Designing an antibody Fv against the mRNA interferase RelE/StbE

The target is the mRNA interferase RelE/StbE from Pasteurellaceae, possibly one domain of it: MTYSLVLSSTFTKMFKRIDIRQGERILAFLLDNIDGCEDPRAHGKQLKGELRDKWSYRIGDYRVLASIDDGVVTVTATEVDHRKQVYKRR

The starting Fv, with VH and VL each numbered sequentially: VH: EVQLVQSGAEVKKPGESLNISCKASGYNFTKNTIAWVRQLPGKGLEWMGIIYPEVGYTRYSPSFQGQVTISADKSISTAYLQWRSLKASDSAVYYCARRIRREKALDLWGRGTLVTVSS VL: QSVLTQPPSVSGAPGQRVTISCAGSSSNIGDDTKVYWYQQLPGTAPKLLIYGNDKRPSGVPDRFSGSKSGTSASLAITGLQAEDEADYYCQSYDGSLSFNLVFGTGTKVTVL

The predicted pose of the binder on its target:
């Protein structure tokens, strides 16, 4: 059982603001480690508090927030930004 | 079926602009990447650049950075290779190829677009 | 300016075995990298022949095989046939990211 990666429209808009070298690293991580993986939770950390239904992947100084839906076997990357900016959006 | 259809051969003069296209059908265009490859007459394959259409991310080979523009239009499943000002040395066959997401193989190729630039 | 080095040509008689080398460096052919091979018949677009070092797509005969060792890869053609006369290219990715493609210099196979 392998998970499919989906990039949300919000993620796509935020991604366009990221420096091209950092964007390359973020895309490589998602495509190489998350899309088609058997355990998307092994690559990240569950967030706490009001965001406890979300998972976070760290790529350098950047974070990708994601929802993991086991029912449809999908990881949806919902946000990406510098670590301070991502956590401010609750 | 699953295919990449490239625009037709071009005969151009130096200094003219050109936009050649690569239309995908039969698969999820935005989830895979498109590579552009040049082949000069009698020579080997040269990677020019790659685009990931979902986010518009492009990476150019250093030899082609600033020489061409690679872009995509997701609404019509089409990738583009563009010149602002052609040179005679741009005479070549240009291929587009799909890179499949997980194996990263160039498993589907267009038939090529012959570009001839002459006075 | 990464490049994968291949011999310019190899030849063999029908039925024989030929091999094509593809020499790289640790940055483009290493333990965790994958090597790909493409066949280009005269006047046609390239076609994927081998992926993931040694795997054949559907429709590619088992007389084509790939291997990788150290910083080099090899394509073998056994039972050489006239239709195998073509140009062959190896390809890999330079560095750890999958966006920076590198092609080999190409090898012309001639069937005698």

All structures and outcomes here come from computation, and none from measurement.

The first candidate changes VL Phe99 to Val, replacing a ring that rests against target Glu24, Leu27 and Ala28. Set against the starting design, the variant is predicted to bind far more weakly, and it is dropped. No reliable bound arrangement emerges, but valine is probably too short to cover this stretch of helix.

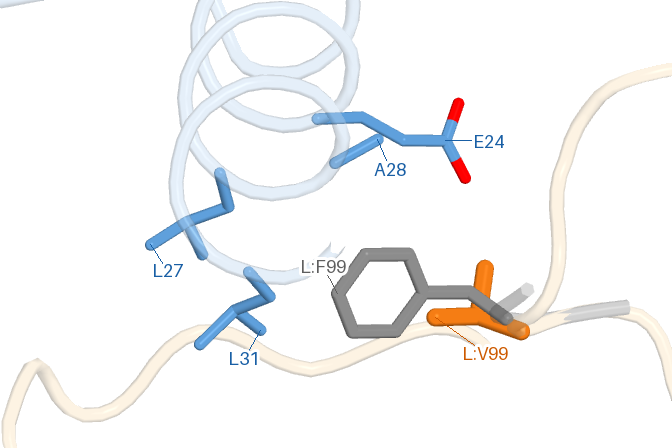
VL Phe99 to Val, overlaid on the earlier pose, with the old side chain gray, the new one orange and target Glu24, Leu27, Ala28 and Leu31 blue. These views use one predicted model apiece and draw its polar contacts as dashes; the description keeps to bonds found in a majority of the models.

Next come VH Tyr57 to Arg, VH Arg102 to Phe and VL Phe99 to Met. The tyrosine touches target Phe15, Ile20 and Leu27 and hydrogen-bonds to Glu24, while the arginine pairs with target Asp35. Predicted binding with these edits worsens sharply. The complex is too uncertain to read, and the loss could stem from removing either ring or the salt bridge.

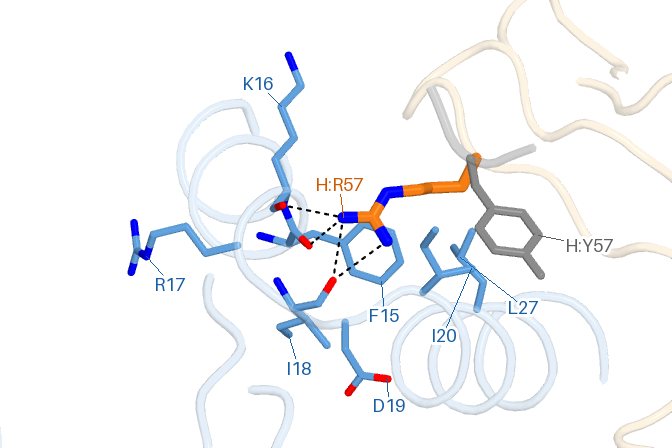
VH Tyr57 to Arg, with target Phe15, Ile20 and Leu27.

VH Arg102 to Gln alters only the residue that pairs with target Asp35 and lies against Gly36. The computed verdict is worsened binding. The variant cannot be placed with confidence, but glutamine is polar without being charged, which suggests that the positive charge matters here.

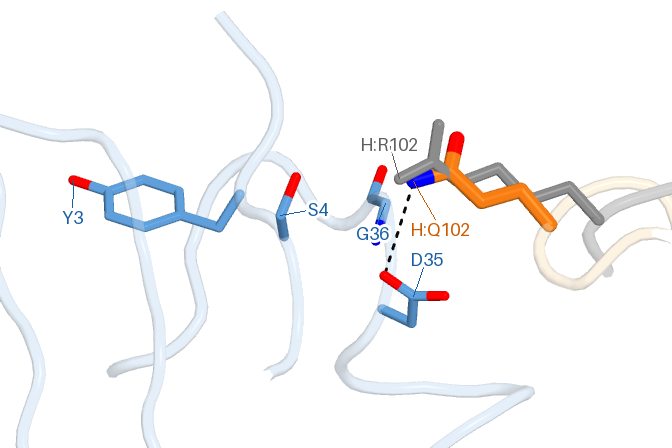
VH Arg102 to Gln, with target Tyr3, Ser4, Asp35 and Gly36.

VH Val55 to Pro changes a CDR-H2 residue that meets target Phe15 and Leu27. The modelled interaction suffers badly, so the starting Fv remains the working design. There is no trustworthy pose to inspect, though proline's restricted backbone may distort the loop.

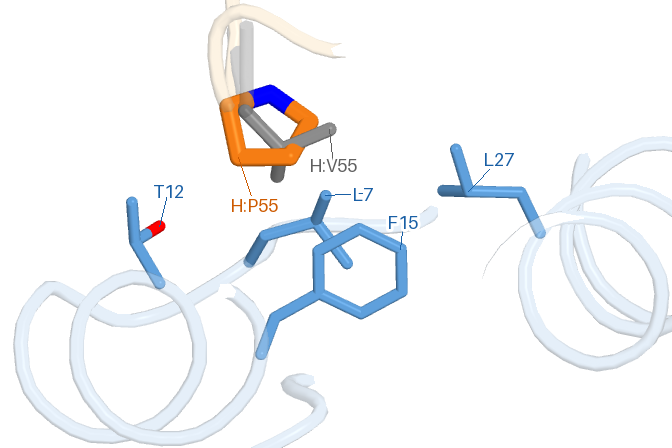
VH Val55 to Pro, overlaid on the earlier pose, with target Leu7, Thr12, Phe15 and Leu27.

VH Thr33 to Leu changes a CDR-H1 residue with no lasting target contact. Against the working design, the variant is predicted to bind far more tightly, and it is carried forward. Leucine makes no lasting contact either, but other residues shift. VH Arg101 takes over from VH Lys31 in hydrogen-bonding to the backbone of target Leu5, and VL Phe99 reaches target Leu31. The benefit is probably indirect, through the seating of neighbouring loops.

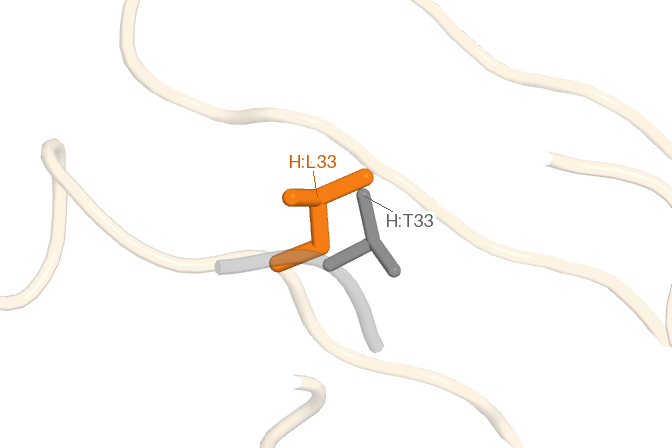
VH Thr33 to Leu, with no target residue near enough to draw.

The next candidate combines VH Lys31 to Gly with VH Tyr57 to Phe. The lysine now only grazes target Val6 and Leu7, while the tyrosine touches target Ile20 and Leu27 and hydrogen-bonds to Glu24. Predicted binding with the pair improves, and both edits are kept. Glycine makes no stable contact, phenylalanine stays against target Glu24 and Leu27, and VH Arg102 settles onto target Asp35. The hydroxyl appears dispensable, although neither edit can be credited alone.

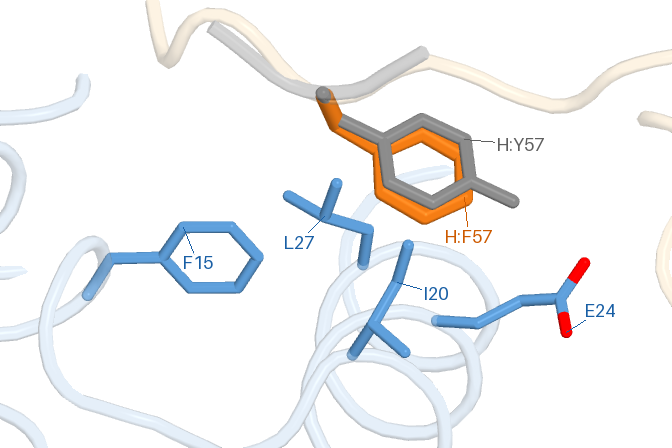
VH Tyr57 to Phe, with target Phe15, Ile20, Glu24 and Leu27.

Three VH edits follow: Phe57 to Arg, Arg101 to Tyr and Lys104 to Arg. The ring lies on target Glu24 and Leu27, the arginine engages target Leu5, Leu31 and Asp35, and the lysine pairs with target Asp32. The computed verdict is much worsened binding, with no dependable pose. Both candidates with arginine at VH 57 fare badly, perhaps because charge suits that largely nonpolar patch poorly, but each also gives up a salt bridge to target Asp35.

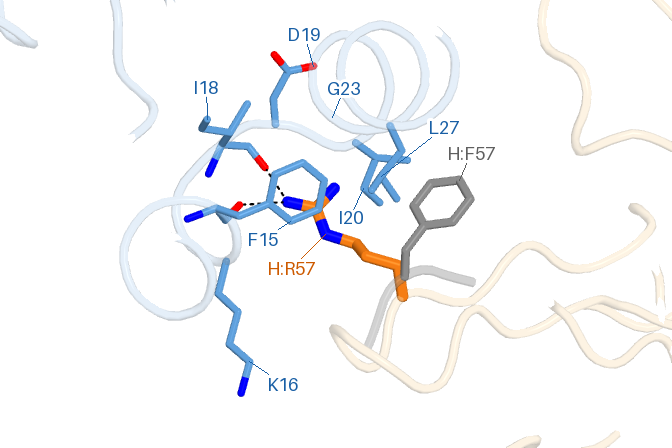
VH Phe57 to Arg, with target Phe15, Ile20, Gly23 and Leu27.

VH Arg59 to Ile and VH Lys104 to Ile replace the salt-bridge partners of target Glu24 and Asp32, respectively. The predicted interaction suffers greatly. VH Ile59 leans on target Ile20 and Glu24, while VH Ile104 only brushes Asp32. VH Arg99 steps in to pair with target Asp32, but VH Glu54 and Val55 lose hold of target Leu7 and Leu27. Hydrocarbon seems a poor substitute for positive charge beside these acids.

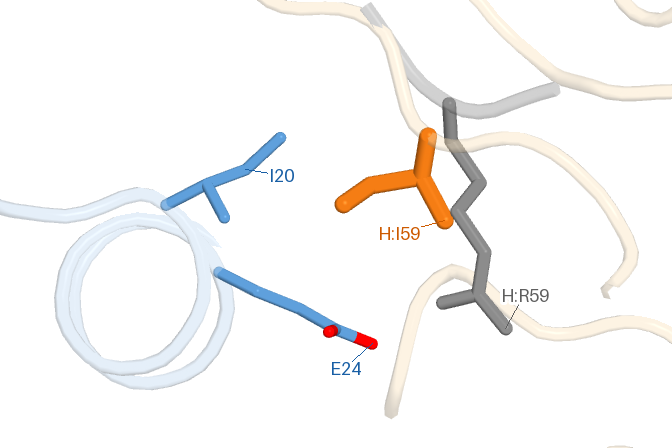
VH Arg59 to Ile, with target Ile20 and Glu24.

Another VH candidate makes Val55 to Leu, Arg99 to Leu and Lys104 to Arg. The valine touches target Phe15 and Leu27, the arginine has no regular partner, and the lysine pairs with target Asp32. The variant is expected to bind more tightly than the working design and takes its place. VH Leu55 now spans target Leu7, Phe11, Thr12, Phe15 and Leu27, and VH Arg104 preserves the salt bridge. Fuller coverage of the hydrophobic patch is a plausible reason, though the edits are not separated.

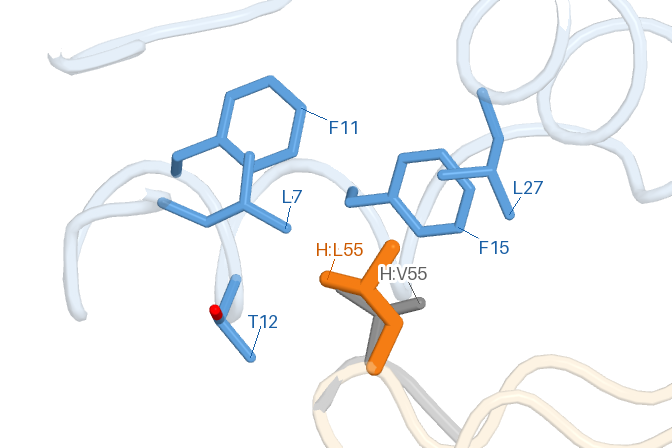
VH Val55 to Leu, with target Leu7, Phe11, Thr12, Phe15 and Leu27.

VH Gly56 to Asp adds an acid at a position with no consistent target contact. Predicted binding with the edit holds about level, and the working design keeps its glycine. The aspartate just skims target Lys16, presumably too loosely for the opposite charges to help.

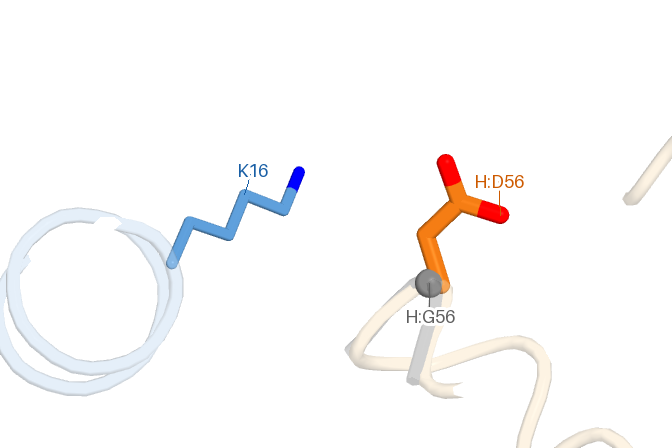
VH Gly56 to Asp, with target Lys16.

VH Thr58 to Ile comes with VL Leu97 to Ser. The threonine grazes target Ile20, while the leucine covers target Arg25, Ala28 and Phe29 and makes a backbone hydrogen bond to Arg21. The computed verdict is roughly steady binding, and neither edit is adopted. Isoleucine remains peripheral, and serine retains target Arg21 and Arg25. The contacts do not explain why the lost packing costs so little.

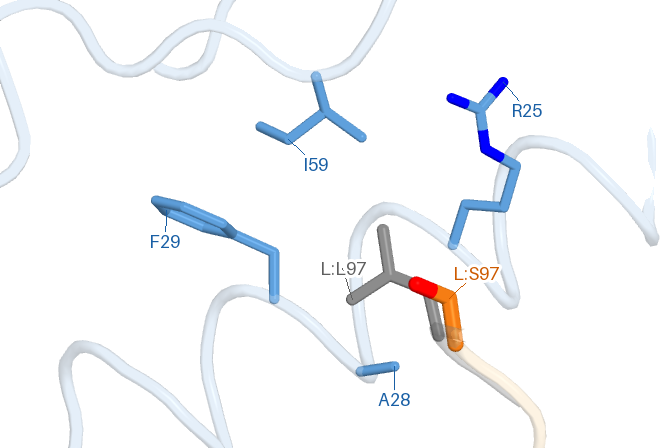
VL Leu97 to Ser, with target Arg25, Ala28 and Phe29.

Next, in VH, come Leu33 to Tyr, Leu55 to Gly and Arg102 to Asn. The first residue brushes target Leu31, the second fills the patch around target Phe15, and the third engages target Ser4, Asp35 and Gly36. The modelled interaction suffers heavily, and no convincing pose results. Removing a hydrophobic anchor and a salt bridge together is a likely cause, with the tyrosine's share unknown.

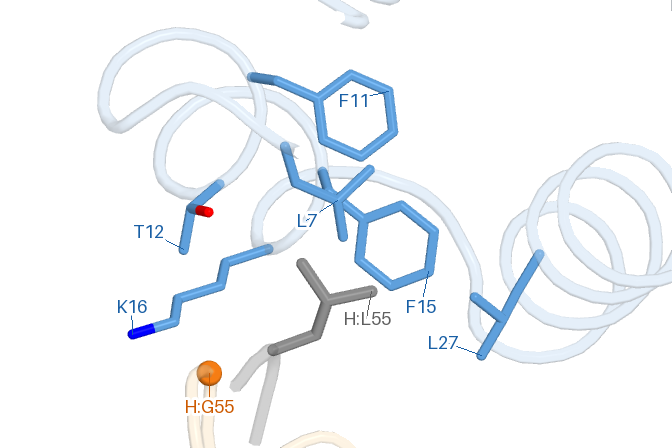
VH Leu55 to Gly, overlaid on the earlier pose, with target Leu7, Phe11, Phe15 and Leu27.

VH Leu55 to Phe, VH Thr58 to Tyr and VL Ser96 to Gln all add bulk. The leucine occupies the same patch, the threonine grazes target Ile20, and the serine makes a backbone hydrogen bond to target Arg21. Compared with the working design, the variant is predicted to bind far more weakly. The tyrosine packs against target Ile20, but the phenylalanine misses Leu27, the glutamine loses Arg21, and VH Phe57 leaves target Phe15. The added rings may crowd CDR-H2.

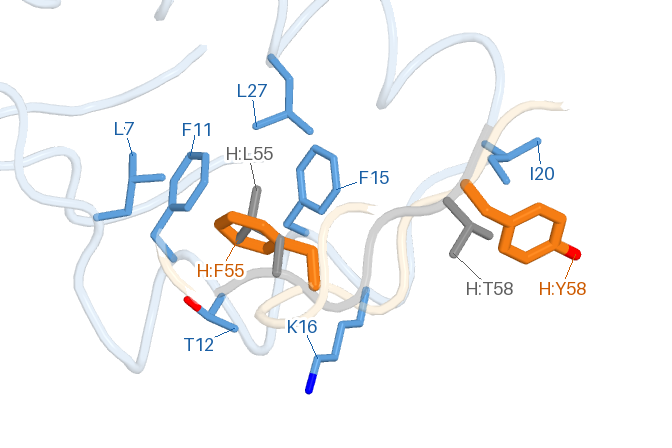
VH Leu55 to Phe and VH Thr58 to Tyr, with target Leu7, Phe11, Phe15, Ile20 and Leu27.

VH Leu33 to Phe joins VL Ser96 to Tyr and VL Leu97 to Ile. The VH leucine lightly touches target Leu31, both VL residues make backbone hydrogen bonds to target Arg21, and the VL leucine covers Arg25, Ala28 and Phe29. Predicted binding with these edits worsens. VH Phe33 reaches target Leu27 and Leu31, but the Arg21 bonds vanish, isoleucine keeps only Arg25, and VL Phe99 loses Leu31. The loosening of CDR-L3 probably outweighs the new packing.

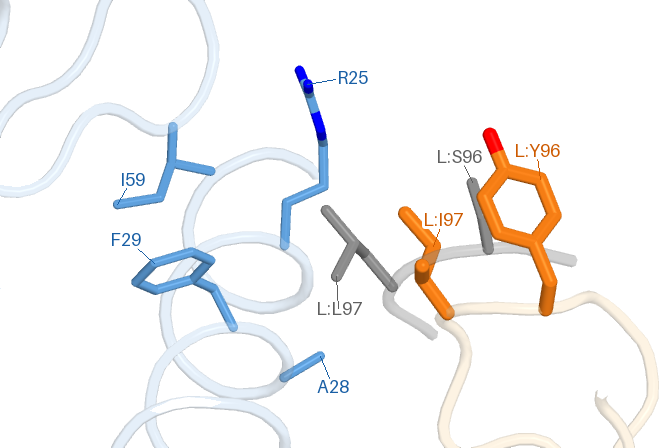
VL Leu97 to Ile and VL Ser96 to Tyr, with target Arg25, Ala28 and Phe29.

VL Leu97 to Ser now appears alone, replacing the side chain over target Arg25, Ala28 and Phe29. The computed verdict is worsened binding. Serine merely skims target Glu24, Arg25 and Ala28, and the backbone bond to Arg21 is gone. That bond survives in the earlier paired candidate, which may account for the difference.

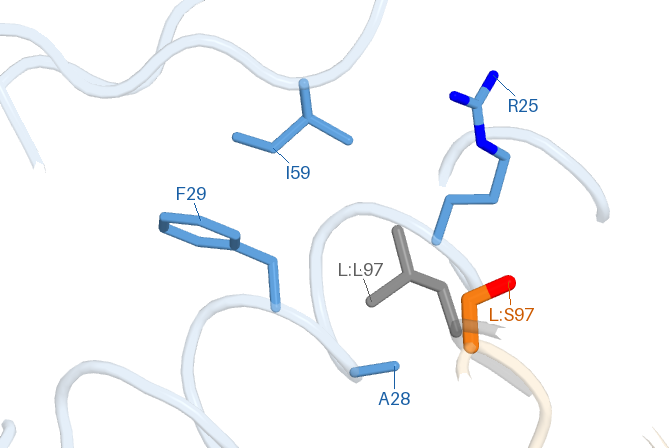
VL Leu97 to Ser, with target Arg25, Ala28, Phe29 and Ile59.

VH Thr58 to Ile, the other half of that pair, changes the residue at the edge of target Ile20. The predicted interaction is essentially unaffected, and threonine stays. Isoleucine makes the same glancing contact, which leaves unexplained why the VL serine is tolerated in its company.

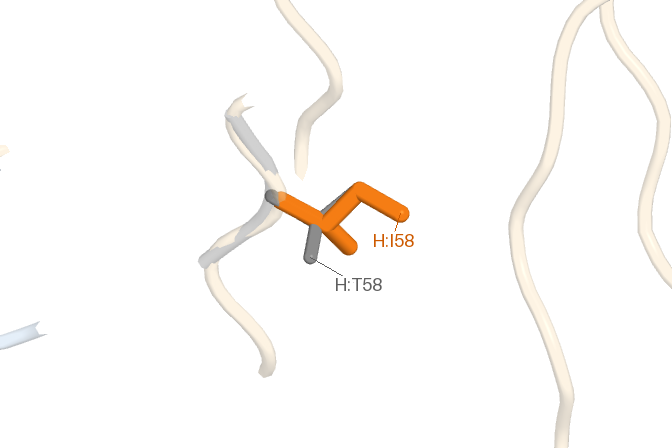
VH Thr58 to Ile, with no target residue near enough to draw.

VH Arg102 to Glu is paired with VL Phe99 to Tyr. The arginine engages target Ser4, Asp35 and Gly36, and the ring covers target Leu27, Ala28 and Leu31. Against the working design, the variant is predicted to bind far more weakly. Glutamate finds no stable partner, tyrosine loses target Leu31, and VH Leu55 and Arg101 let go of target Leu27 and Leu5. Repulsion from target Asp35 would fit the other losses on replacing VH Arg102, though the added hydroxyl may contribute.

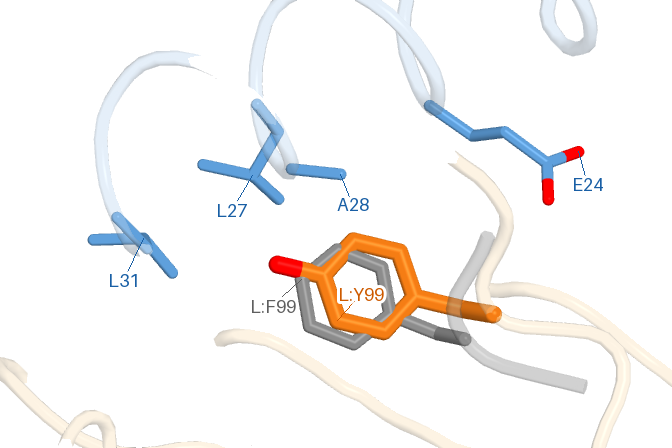
VL Phe99 to Tyr, with target Glu24, Leu27, Ala28 and Leu31.

The best design overall leaves VL unchanged and carries, in VH, Lys31 to Gly, Thr33 to Leu, Val55 to Leu, Tyr57 to Phe, Arg99 to Leu and Lys104 to Arg. Its interface is modelled confidently, and it is predicted to bind far better than the start.

Its sequence is: VH: EVQLVQSGAEVKKPGESLNISCKASGYNFTGNLIAWVRQLPGKGLEWMGIIYPELGFTRYSPSFQGQVTISADKSISTAYLQWRSLKASDSAVYYCARLIRRERALDLWGRGTLVTVSS VL: QSVLTQPPSVSGAPGQRVTISCAGSSSNIGDDTKVYWYQQLPGTAPKLLIYGNDKRPSGVPDRFSGSKSGTSASLAITGLQAEDEADYYCQSYDGSLSFNLVFGTGTKVTVL

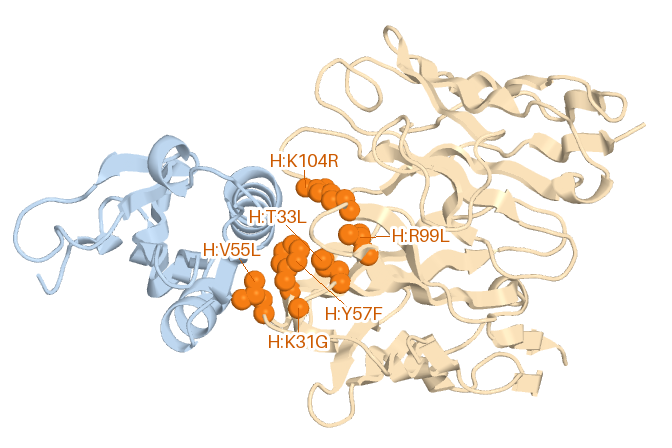
The final complex, with the target pale blue, the binder pale orange and the changed side chains as orange spheres.

For this target, the predictions favor a hydrophobic centre flanked by positive charges. In the centre, VH Tyr52, Leu55 and Phe57 cover the surface around target Leu7, Phe15 and Leu27, while VL Leu97 and Phe99 lie along the helix from target Arg25 to Leu31. Leucine suits VH 55 and VL 97, and an aromatic ring suits VH 57 and VL 99. Leucine at VH 33 gives the only gain traced to a single edit, despite hardly touching the target.

Around that centre, the predictions favor basic side chains facing the target's acids: VH Arg59 for Glu24, VH Arg104 or Lys104 for Asp32, and VH Arg101 and Arg102 for Asp35. They argue against removing the charge at VH 102, placing proline at VH 55, shrinking VL 99 or losing the CDR-L3 backbone bonds to target Arg21. Less certainly, since these edits come only in combinations, they disfavor arginine at VH 57, extra rings in CDR-H2 and larger side chains at VL 96.